# Recognizing a charged helical surface on a Micrarchaeota protein

A surface that mixes charged and oily side chains poses two problems at once. Its charges need partners to compensate for any water they lose, while its nonpolar groups need a close-fitting cover. The target here, a DOD-type homing endonuclease domain-containing protein from a Micrarchaeota archaeon, presented such a surface to an 86-residue minibinder. All structures and outcomes below were predicted computationally and, though plausible, were not verified by experiment.

Target sequence: MDKDLAYLLGAAGDAAITHRKSKGEYCIEFEQKNRRWLEDSIAPRILLVFGKTITVKRRKSGLFRARLYSKAAFLQFHRYKKNPSLVLEAGNEAKVCFVRGFFDAEGSAPKRKEGTQYRIQIYQKDRRVLKVISRIIKGFGIRAGNITNSRDVGQLPIRRKENVRKFARIIGCEHPDKSKALEKLCS

Starting binder sequence: MEVVLPASFDRVLAELRREAPLARRTGERANLLFTVELPSGQKVPVALLLKPDGDGTRVVVFMRDGSEAEEAAVDRFIERIERALR

Computed backbone of the complex, before any changes:
């Protein structure tokens, strides 16, 4: 599994892929409040992996979106969505990039530089994906808490300062706001 | 891999577009796709992200494998571009 494809698979949200049969359209969509993340992490990887440029556009809601129209790309994303455990067969670099992309898209970073009980949270409706992420990070020696639910969304916590520091060092993140938060924690 | 080139965003983009078959600018960001040749003769894709960095331009390099051969080929390419900017 290509490491940049793995990043994009991790970065794709629950509703990121669509197939409009009436129009014959196959779409991968990335949506985020932070325009820079889409421009700096998503767009260049789509270009490298799929040879296609994308445009980051602002929605009326104030969110930004980037769309890729490709049947070939859609089928790869769809295959992953049907069986997330495929990521467990990847090399270590691809596993790291998958978790990093996922955290950049769906993760919550610590709010304060110093502190006592702040943690990383990873959110996902599909608990199979959270189980895959948990197995990957544990394989790198990072402890993860139990997966819990809040409404229809699963949560995977990574608690304690030493575990958050391991996550920042081994996995890291590229999202500008989350990267700042992790740097403050590790300083 | 990242490098800061000692020229403005517009100047670096103009130079790189001469060699990039696929390039796209969005605001103060640009993405370019190249191929580089490895010692084996194999040609592999490389994507670049350009963004302003003070008086210069930050070039972020996305390589398929990140091998020593790819890094060396990219380094030679960047050196050629840097010379052209002088």
């Amino acid at each position: 599994m290509d490491k940049d494809l793995a990043y994009l698979l991790g970065a794709a949200g629950d509703a990121a892929i669509t197939h409009r049969k009436s129009k014959g359209e196959y779409c991968i969509e990335f949506e985020q409040k932070n325009r820079r993340w889409l421009e700096d992490s998503i767009a260049p990887r789509i270009l490298l992996v799929f040879g296609k440029t994308i445009t980051v556009k602002r929605r009326k809601s104030g969110l930004f979106r980037a769309r890729l129209y490709s049947k070939a790309a859609f089928l790869q994303f769809h295959r992953y969505k049907k069986n997330p455990s495929l990521v467990l067969e990847a090399g270590n670099e691809a596993k790291v990039c998958f978790v990093r992309g996922f955290f950049d898209a769906e993760g919550s970073a610590p709010k304060r530089k110093e502190g006592t009980q702040y943690r990383i949270q990873i959110y996902q409706k599909d608990r199979r994906v959270l189980k895959v992420i948990s197995r990957i990070i544990k394989g790198f020696g990072i402890r993860a808490g139990n997966i819990t639910n809040s409404r229809d969304v699963g949560q995977l916590p990574i608690r304690r300062k030493e575990n958050v520091r391991k996550f920042a060092r081994i996995i890291g993140c590229e999202h500008p706001d989350k990267s700042k938060a992790l740097e403050k924690l590790c300083s | 891999m990242e490098v800061v080139l000692p020229a403005s965003f517009d100047r670096v983009l103009a130079e790189l577009r001469r060699e990039a078959p696929l390039a796209r600018r969005t605001g103060e960001r640009a993405n370019l796709l190249f191929t580089v040749e490895l010692p084996s003769g194999q040609k592999v894709p490389v994507a670049l992200l350009l963004k302003p960095d003070g008086d210069g331009t930050r070039v972020v390099v996305f390589m398929r494998d990140g091998s020593e051969a790819e890094e060396a080929a990219v380094d030679r390419f960047i050196e050629r571009i840097e010379r052209a900017l002088r």

The binder laid its strands across a target helix. At one end, binder Arg29 and Lys51 formed salt bridges with target Asp40. Farther along, binder Phe62 covered target Pro44 and Arg45, and smaller nonpolar side chains met target Leu47 and Leu48.

## Replacing Arg24 and Glu28

Leucine in place of Arg24 and aspartate in place of Glu28 produced tighter predicted binding than the starting design. Binder Leu24 gave up hydrogen bonds to target Thr53 and Thr55 but still rested against Thr53. Binder Asp28, where glutamate had lacked a steady partner, formed a salt bridge with target Arg36 despite the like charge of nearby Glu39. Binder Arg29 also gained packing against target Arg36, and binder Leu49 against target Pro44. The new ion pair may have outweighed the lost hydrogen bonds, although neither replacement was tested alone. Both were carried forward.

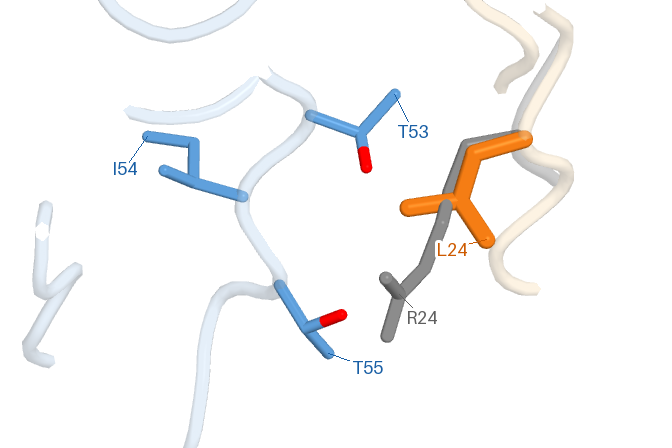
Leucine (orange) in place of binder Arg24 (gray), beside target Thr53, Ile54 and Thr55 (blue). Here and below, any dashes link polar atoms that lie close in one sampled model; a bond that most other predictions lack is treated as absent in the text.

## Replacing Leu22, Leu32, Leu33 and Met63

With threonine in place of Leu22, isoleucine in place of Leu32, phenylalanine in place of Leu33 and glutamate in place of Met63, predicted binding fell far below the best design so far. Binder Thr22 lost leucine's hold on target Leu47 and only grazed Thr53. Binder Phe33 reached target Gly51 as well as Leu47, while binder Glu63 kept the backbone hydrogen bond to target Lys3. A poorer fit around target Leu47 was one possible cause.

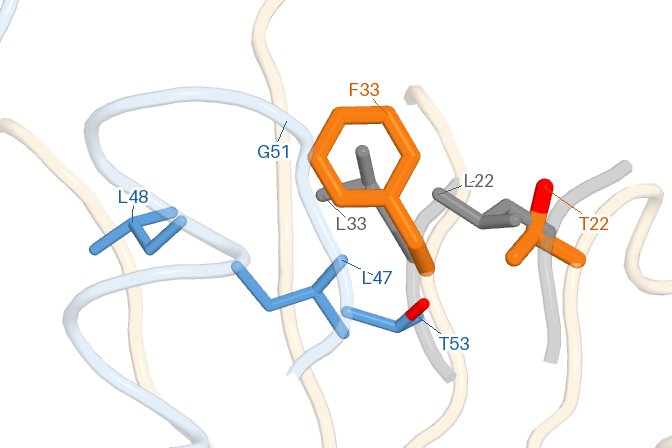
Phenylalanine in place of Leu33 and threonine in place of Leu22, near target Leu47, Gly51 and Thr53.

## Replacing Leu33 and Leu49

When glutamine in place of Leu33 and proline in place of Leu49 were modeled, the complex was greatly destabilized. Binder Gln33 added a hydrogen bond to the backbone of target Leu47, but binder Pro49 lost contact with target Asp40, and binder Leu22 slipped off target Leu47 and Thr53. Proline, lacking a backbone amide hydrogen, may also have disturbed its strand.

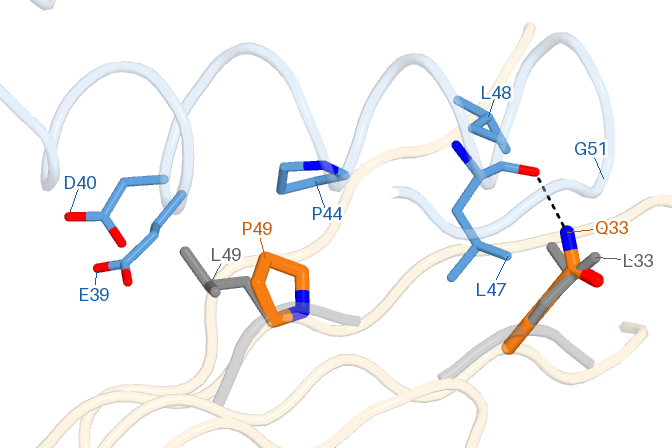
Glutamine in place of Leu33 and proline in place of Leu49, near target Asp40, Pro44 and Leu47.

## Replacing Arg29 and Arg64

Lysine in place of Arg29 and glycine in place of Arg64 gave much looser predicted binding than the best design so far. Binder Lys29 paired with target Glu39 and Asp40 but left target Arg36, which also lost its bridge to binder Asp28. In a binder loop, Gly64 traded a salt bridge to target Asp2 and hydrogen bonds to the backbone of Leu48 and Val49 for a backbone bond to target Lys3. Either set of losses could have been responsible.

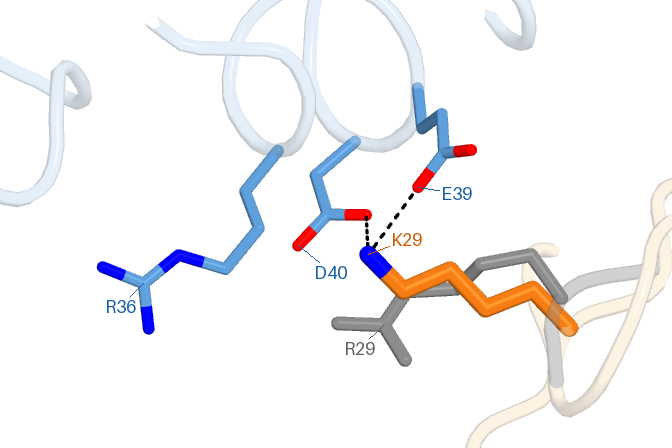
Lysine in place of Arg29, beside target Arg36, Glu39 and Asp40.

## Replacing Ala23, Thr26, Asn31 and Glu71

Glycine in place of Ala23, serine in place of Thr26, tryptophan in place of Asn31 and arginine in place of Glu71 moved predicted binding upward. Binder Asn31 had only brushed the helix, whereas tryptophan lay against target Glu39, Ala43 and Pro44 and hydrogen-bonded to the backbone of Glu39. An indole, with its broad face and single donor, plausibly suited this partly polar patch. The other replacements made little or no contact, but their contributions could not be excluded. With all four, this mutant became the best design so far.

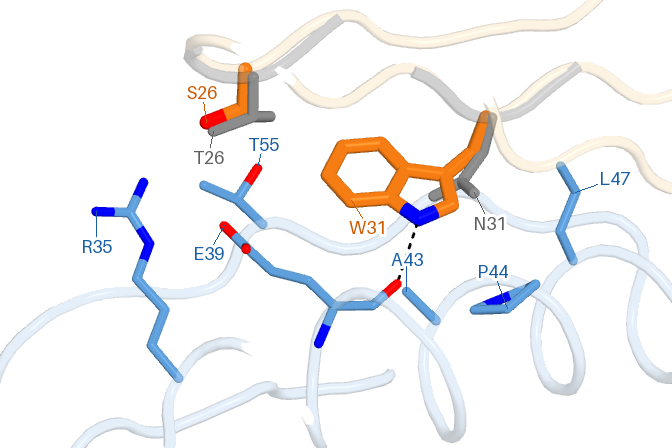
Tryptophan in place of Asn31 and serine in place of Thr26, near target Arg35, Glu39, Ala43 and Pro44.

## Replacing Leu22 and Leu32

Isoleucine in place of Leu22 and glutamate in place of Leu32 left the modeled complex about as stable as before, and were not kept. Binder Ile22 only skimmed target Leu47, where leucine had packed, and binder position 32 remained marginal even when charged. Both positions appeared to be peripheral.

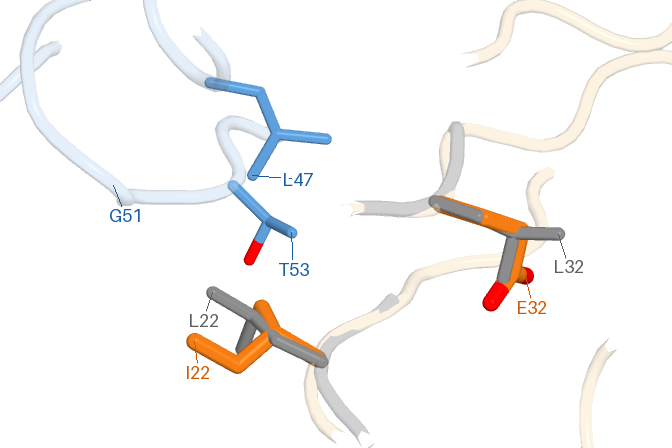
Isoleucine in place of Leu22 and glutamate in place of Leu32, near target Leu47, Gly51 and Thr53.

## Replacing Leu22, Arg29, Ala47 and Asp65

Tyrosine in place of each of Leu22, Arg29 and Asp65, with tryptophan in place of Ala47, produced far looser predicted binding. The mutant could not be placed reliably on the target, so its contacts were unknown. Tyrosine could not reproduce binder Arg29's salt bridge to target Asp40, and tryptophan may have been too large where alanine had met target Leu47 and Leu48.

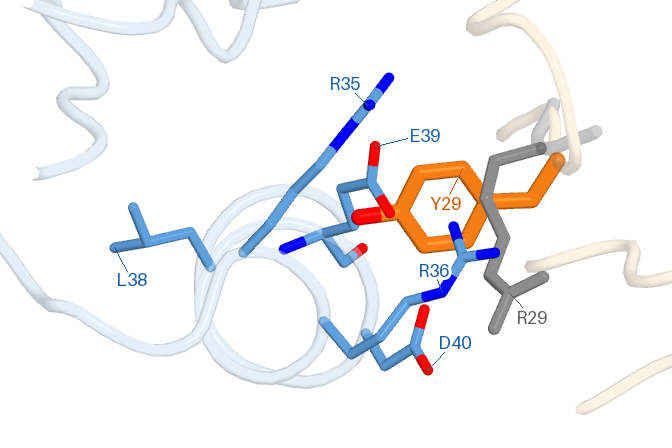
Tyrosine in place of Arg29, overlaid on the earlier design's pose near target Arg36, Glu39 and Asp40.

## Replacing Leu32 and Ala47

Isoleucine in place of Leu32 and serine in place of Ala47 shifted predicted binding in neither direction, and were not kept. Binder Ile32 stayed at the fringe. Binder Ser47 still touched target Leu48 and exchanged packing against target Leu47 for a hydrogen bond to the backbone of Pro44, apparently an even trade.

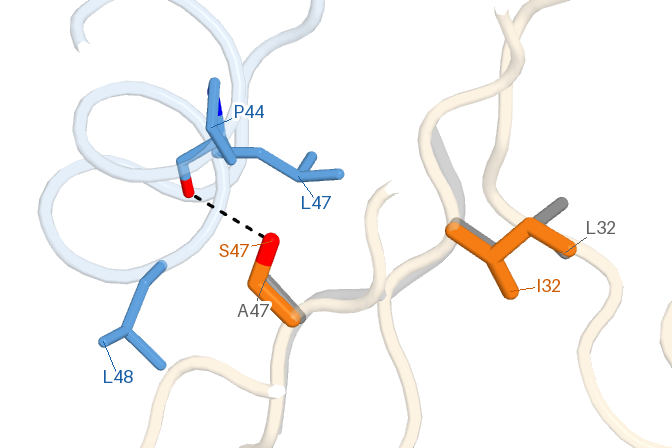
Serine in place of Ala47 and isoleucine in place of Leu32, near target Pro44, Leu47 and Leu48.

## Replacing Val46 and Leu49

When glutamate in place of Val46 and methionine in place of Leu49 were modeled, the complex was destabilized. Like their predecessors, binder Glu46 grazed target Leu48 and binder Met49 lay against target Asp40. Binder Pro45 lost its packing with target Leu48, but otherwise the contacts offered little explanation.

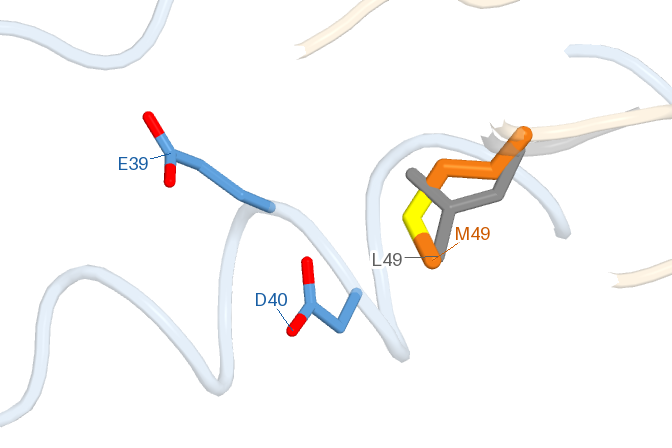
Methionine in place of Leu49, beside target Glu39 and Asp40.

## Replacing Leu22, Leu24, Arg29 and Lys51

Proline in place of Leu22, asparagine in place of Leu24, glutamine in place of Arg29 and threonine in place of Lys51 gave much weaker predicted binding than the best design so far. No dependable arrangement of the complex emerged. Both positive partners of target Asp40 had been removed, a plausible cause, but so had the leucines covering target Leu47 and Thr53.

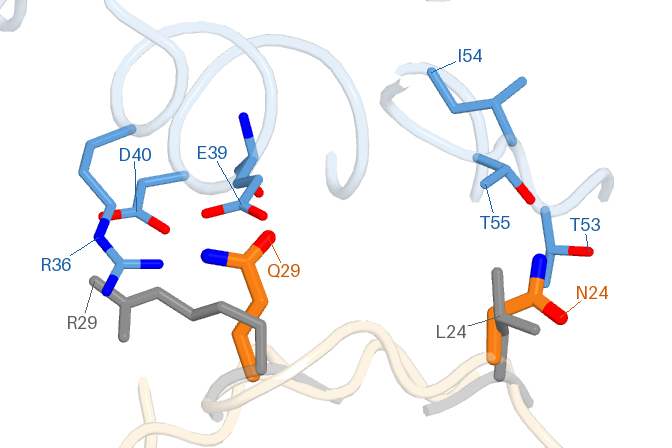
Glutamine in place of Arg29 and asparagine in place of Leu24, overlaid on the earlier pose near target Arg36, Asp40 and Thr53.

## Replacing Arg29 and Arg64 with glutamate

Glutamate in place of both Arg29 and Arg64 sent predicted binding sharply downward, leaving the binder's position uncertain. These arginines had paired with target Asp40 and Asp2, respectively, so reversing their charges probably turned attraction into repulsion.

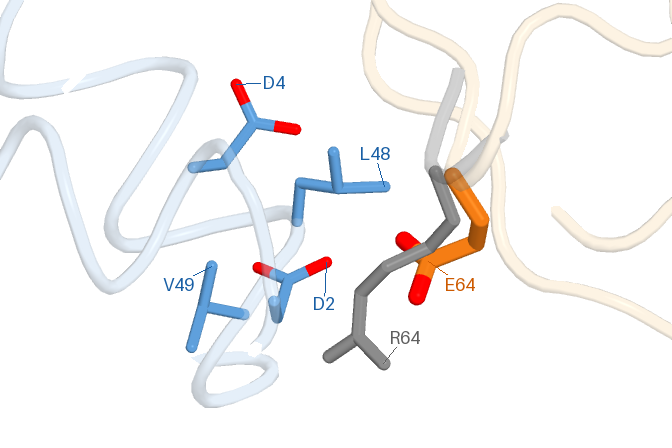
Glutamate in place of Arg64, overlaid on the earlier pose near target Asp2, Asp4, Leu48 and Val49.

## Replacing Arg29, Leu32, Lys51 and Arg64

Aspartate in place of Arg29, tyrosine in place of Leu32, arginine in place of Lys51 and lysine in place of Arg64 severely destabilized the modeled complex. Its geometry was too uncertain to assign contacts. Binder positions 51 and 64 stayed positive, so suspicion fell chiefly on binder Asp29, a carboxylate where target Asp40 had previously found a cation.

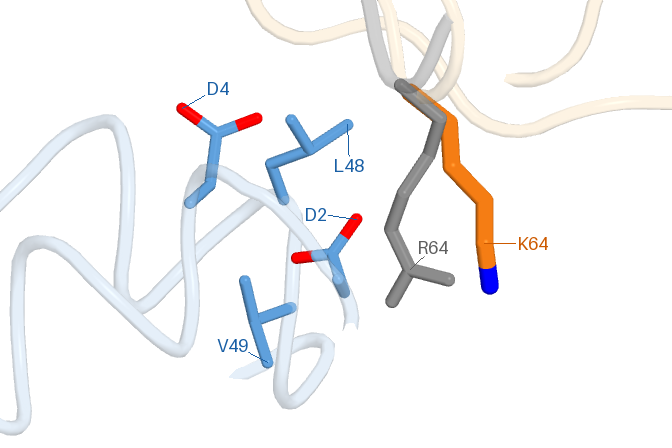
Lysine in place of Arg64, overlaid on the earlier pose near target Asp2, Asp4, Leu48 and Val49.

## Replacing Leu49 and Phe62

Serine in place of Leu49 and isoleucine in place of Phe62 produced far looser predicted binding, with no trustworthy bound structure. The binder's leucine had rested on target Asp40, and its phenylalanine on target Pro44 and Arg45. Smaller side chains may have left the middle of the interface poorly filled.

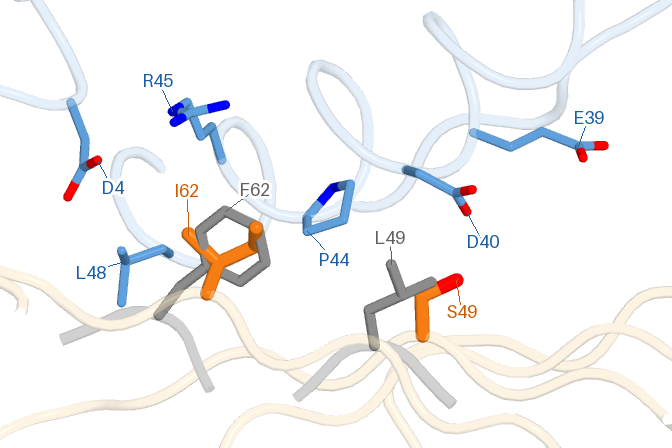
Isoleucine in place of Phe62 and serine in place of Leu49, with target Asp40, Pro44 and Arg45.

## Replacing Arg29 and Met63

With glutamate in place of Arg29 and tyrosine in place of Met63, predicted binding dropped steeply, and the mutant found no convincing orientation. Binder Met63 had bonded to target Lys3 through its backbone, which tyrosine could in principle also do. Charge reversal beside target Asp40 therefore seemed the likelier cause.

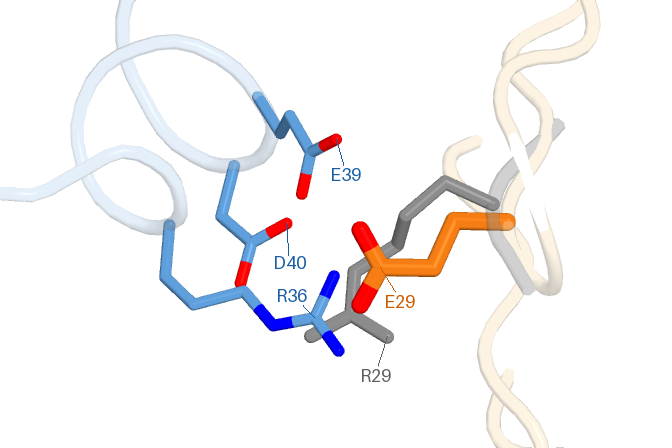
Glutamate in place of Arg29, overlaid on the earlier pose near target Arg36, Glu39 and Asp40.

## Replacing Pro45 and Arg64

When valine in place of Pro45 and lysine in place of Arg64 were modeled, the stability of the complex was essentially unaffected, and neither was kept. Binder Val45 only brushed target Leu48. Binder Lys64 lost the salt bridge to target Asp2 and the hydrogen bonds to target Lys3, Leu48 and Val49. That elaborate network seemingly added little, perhaps because water could satisfy the same groups.

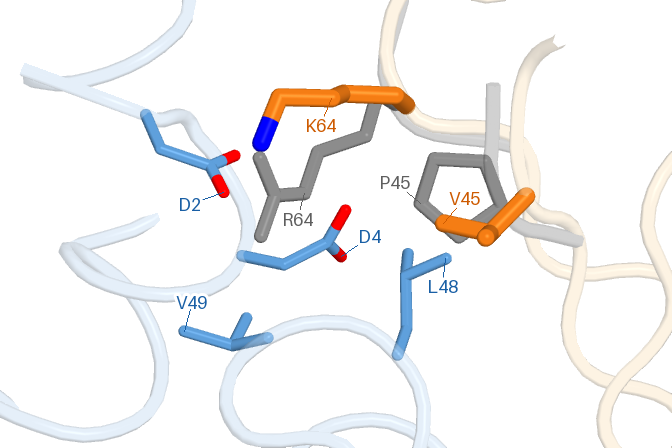
Lysine in place of Arg64 and valine in place of Pro45, near target Asp2, Asp4, Leu48 and Val49.

## Replacing Gly23, Ala47, Lys51 and Phe62

Glutamine in place of Gly23, valine in place of Ala47 and tyrosine in place of both Lys51 and Phe62 gave much looser predicted binding than the best design so far. Binder Gln23 reached target Leu47, binder Val47 added target Pro44, and binder Tyr62 hydrogen-bonded to the backbone of target Asp40. However, binder Tyr51 lost the salt bridge to that aspartate, and binder Arg29 drew away from target Glu39. The added contacts may have failed to repay the missing ion pair.

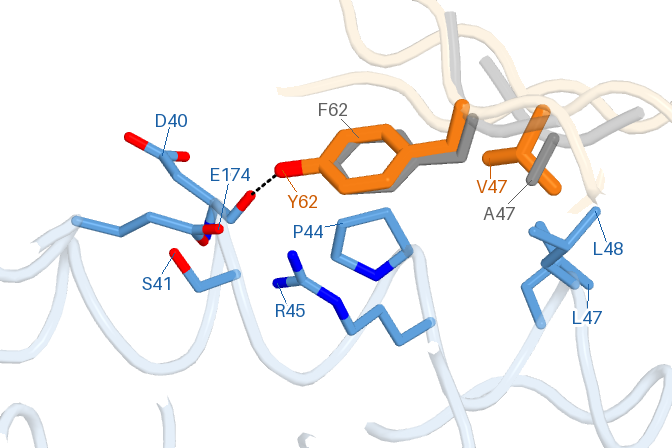
Tyrosine in place of Phe62 and valine in place of Ala47, near target Asp40, Pro44, Arg45 and Leu47.

## Replacing Leu22 and Arg64

Glutamate in place of Leu22 and proline in place of Arg64 left predicted binding roughly level, and were not kept. Binder Glu22 had no lasting target contact, and binder Pro64 retained only the packing against target Leu48. This tolerance suggested that the earlier losses in mutants altering both Arg29 and Arg64 owed more to Arg29.

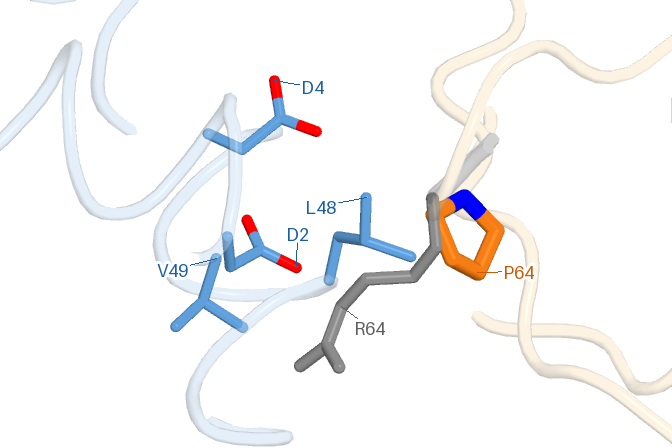
Proline in place of Arg64, near target Asp2, Asp4, Leu48 and Val49.

## What the target asked of a binder

The best design overall was the fifth mutant, predicted to bind far better than the start. It carried Leu24 and Asp28 from the first mutant, together with Gly23, Ser26, Trp31 and Arg71.

Final binder sequence: MEVVLPASFDRVLAELRREAPLGLRSGDRAWLLFTVELPSGQKVPVALLLKPDGDGTRVVVFMRDGSEAERAAVDRFIERIERALR

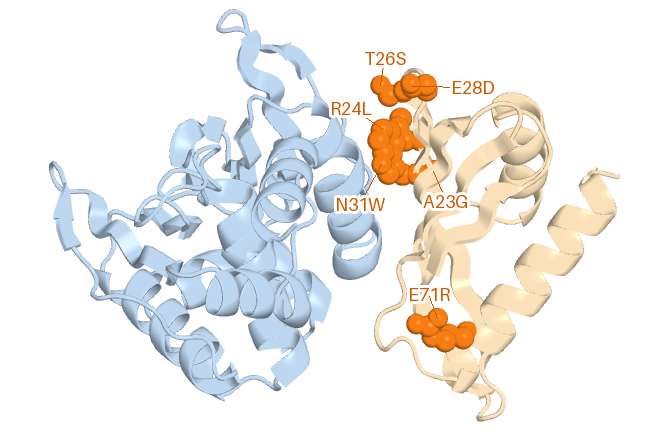
The final complex, with the target pale blue, the binder pale orange and side chains that differ from the start as orange spheres.

The predictions favored arginine at binder position 29 and lysine at 51, both paired with target Asp40. Every mutant that altered either fared far worse, even when the charge was conserved, although each carried other replacements too. The two gains came with aspartate at 28, facing target Arg36, alongside leucine at 24 on target Thr53, and then with tryptophan at 31 across target Glu39, Ala43 and Pro44.

Along the helix, the predictions favored keeping binder Leu33 on target Leu47, binder Leu49 against target Asp40, and binder Phe62 over target Pro44 and Arg45, with a small alanine or serine at binder position 47. Binder positions 22, 32, 45 and 64 accepted some substitutes with little effect. The models argued against an acid at binder position 29, against shrinking or enlarging the central nonpolar side chains, and against pursuing new contacts at the expense of the salt bridges to target Asp40.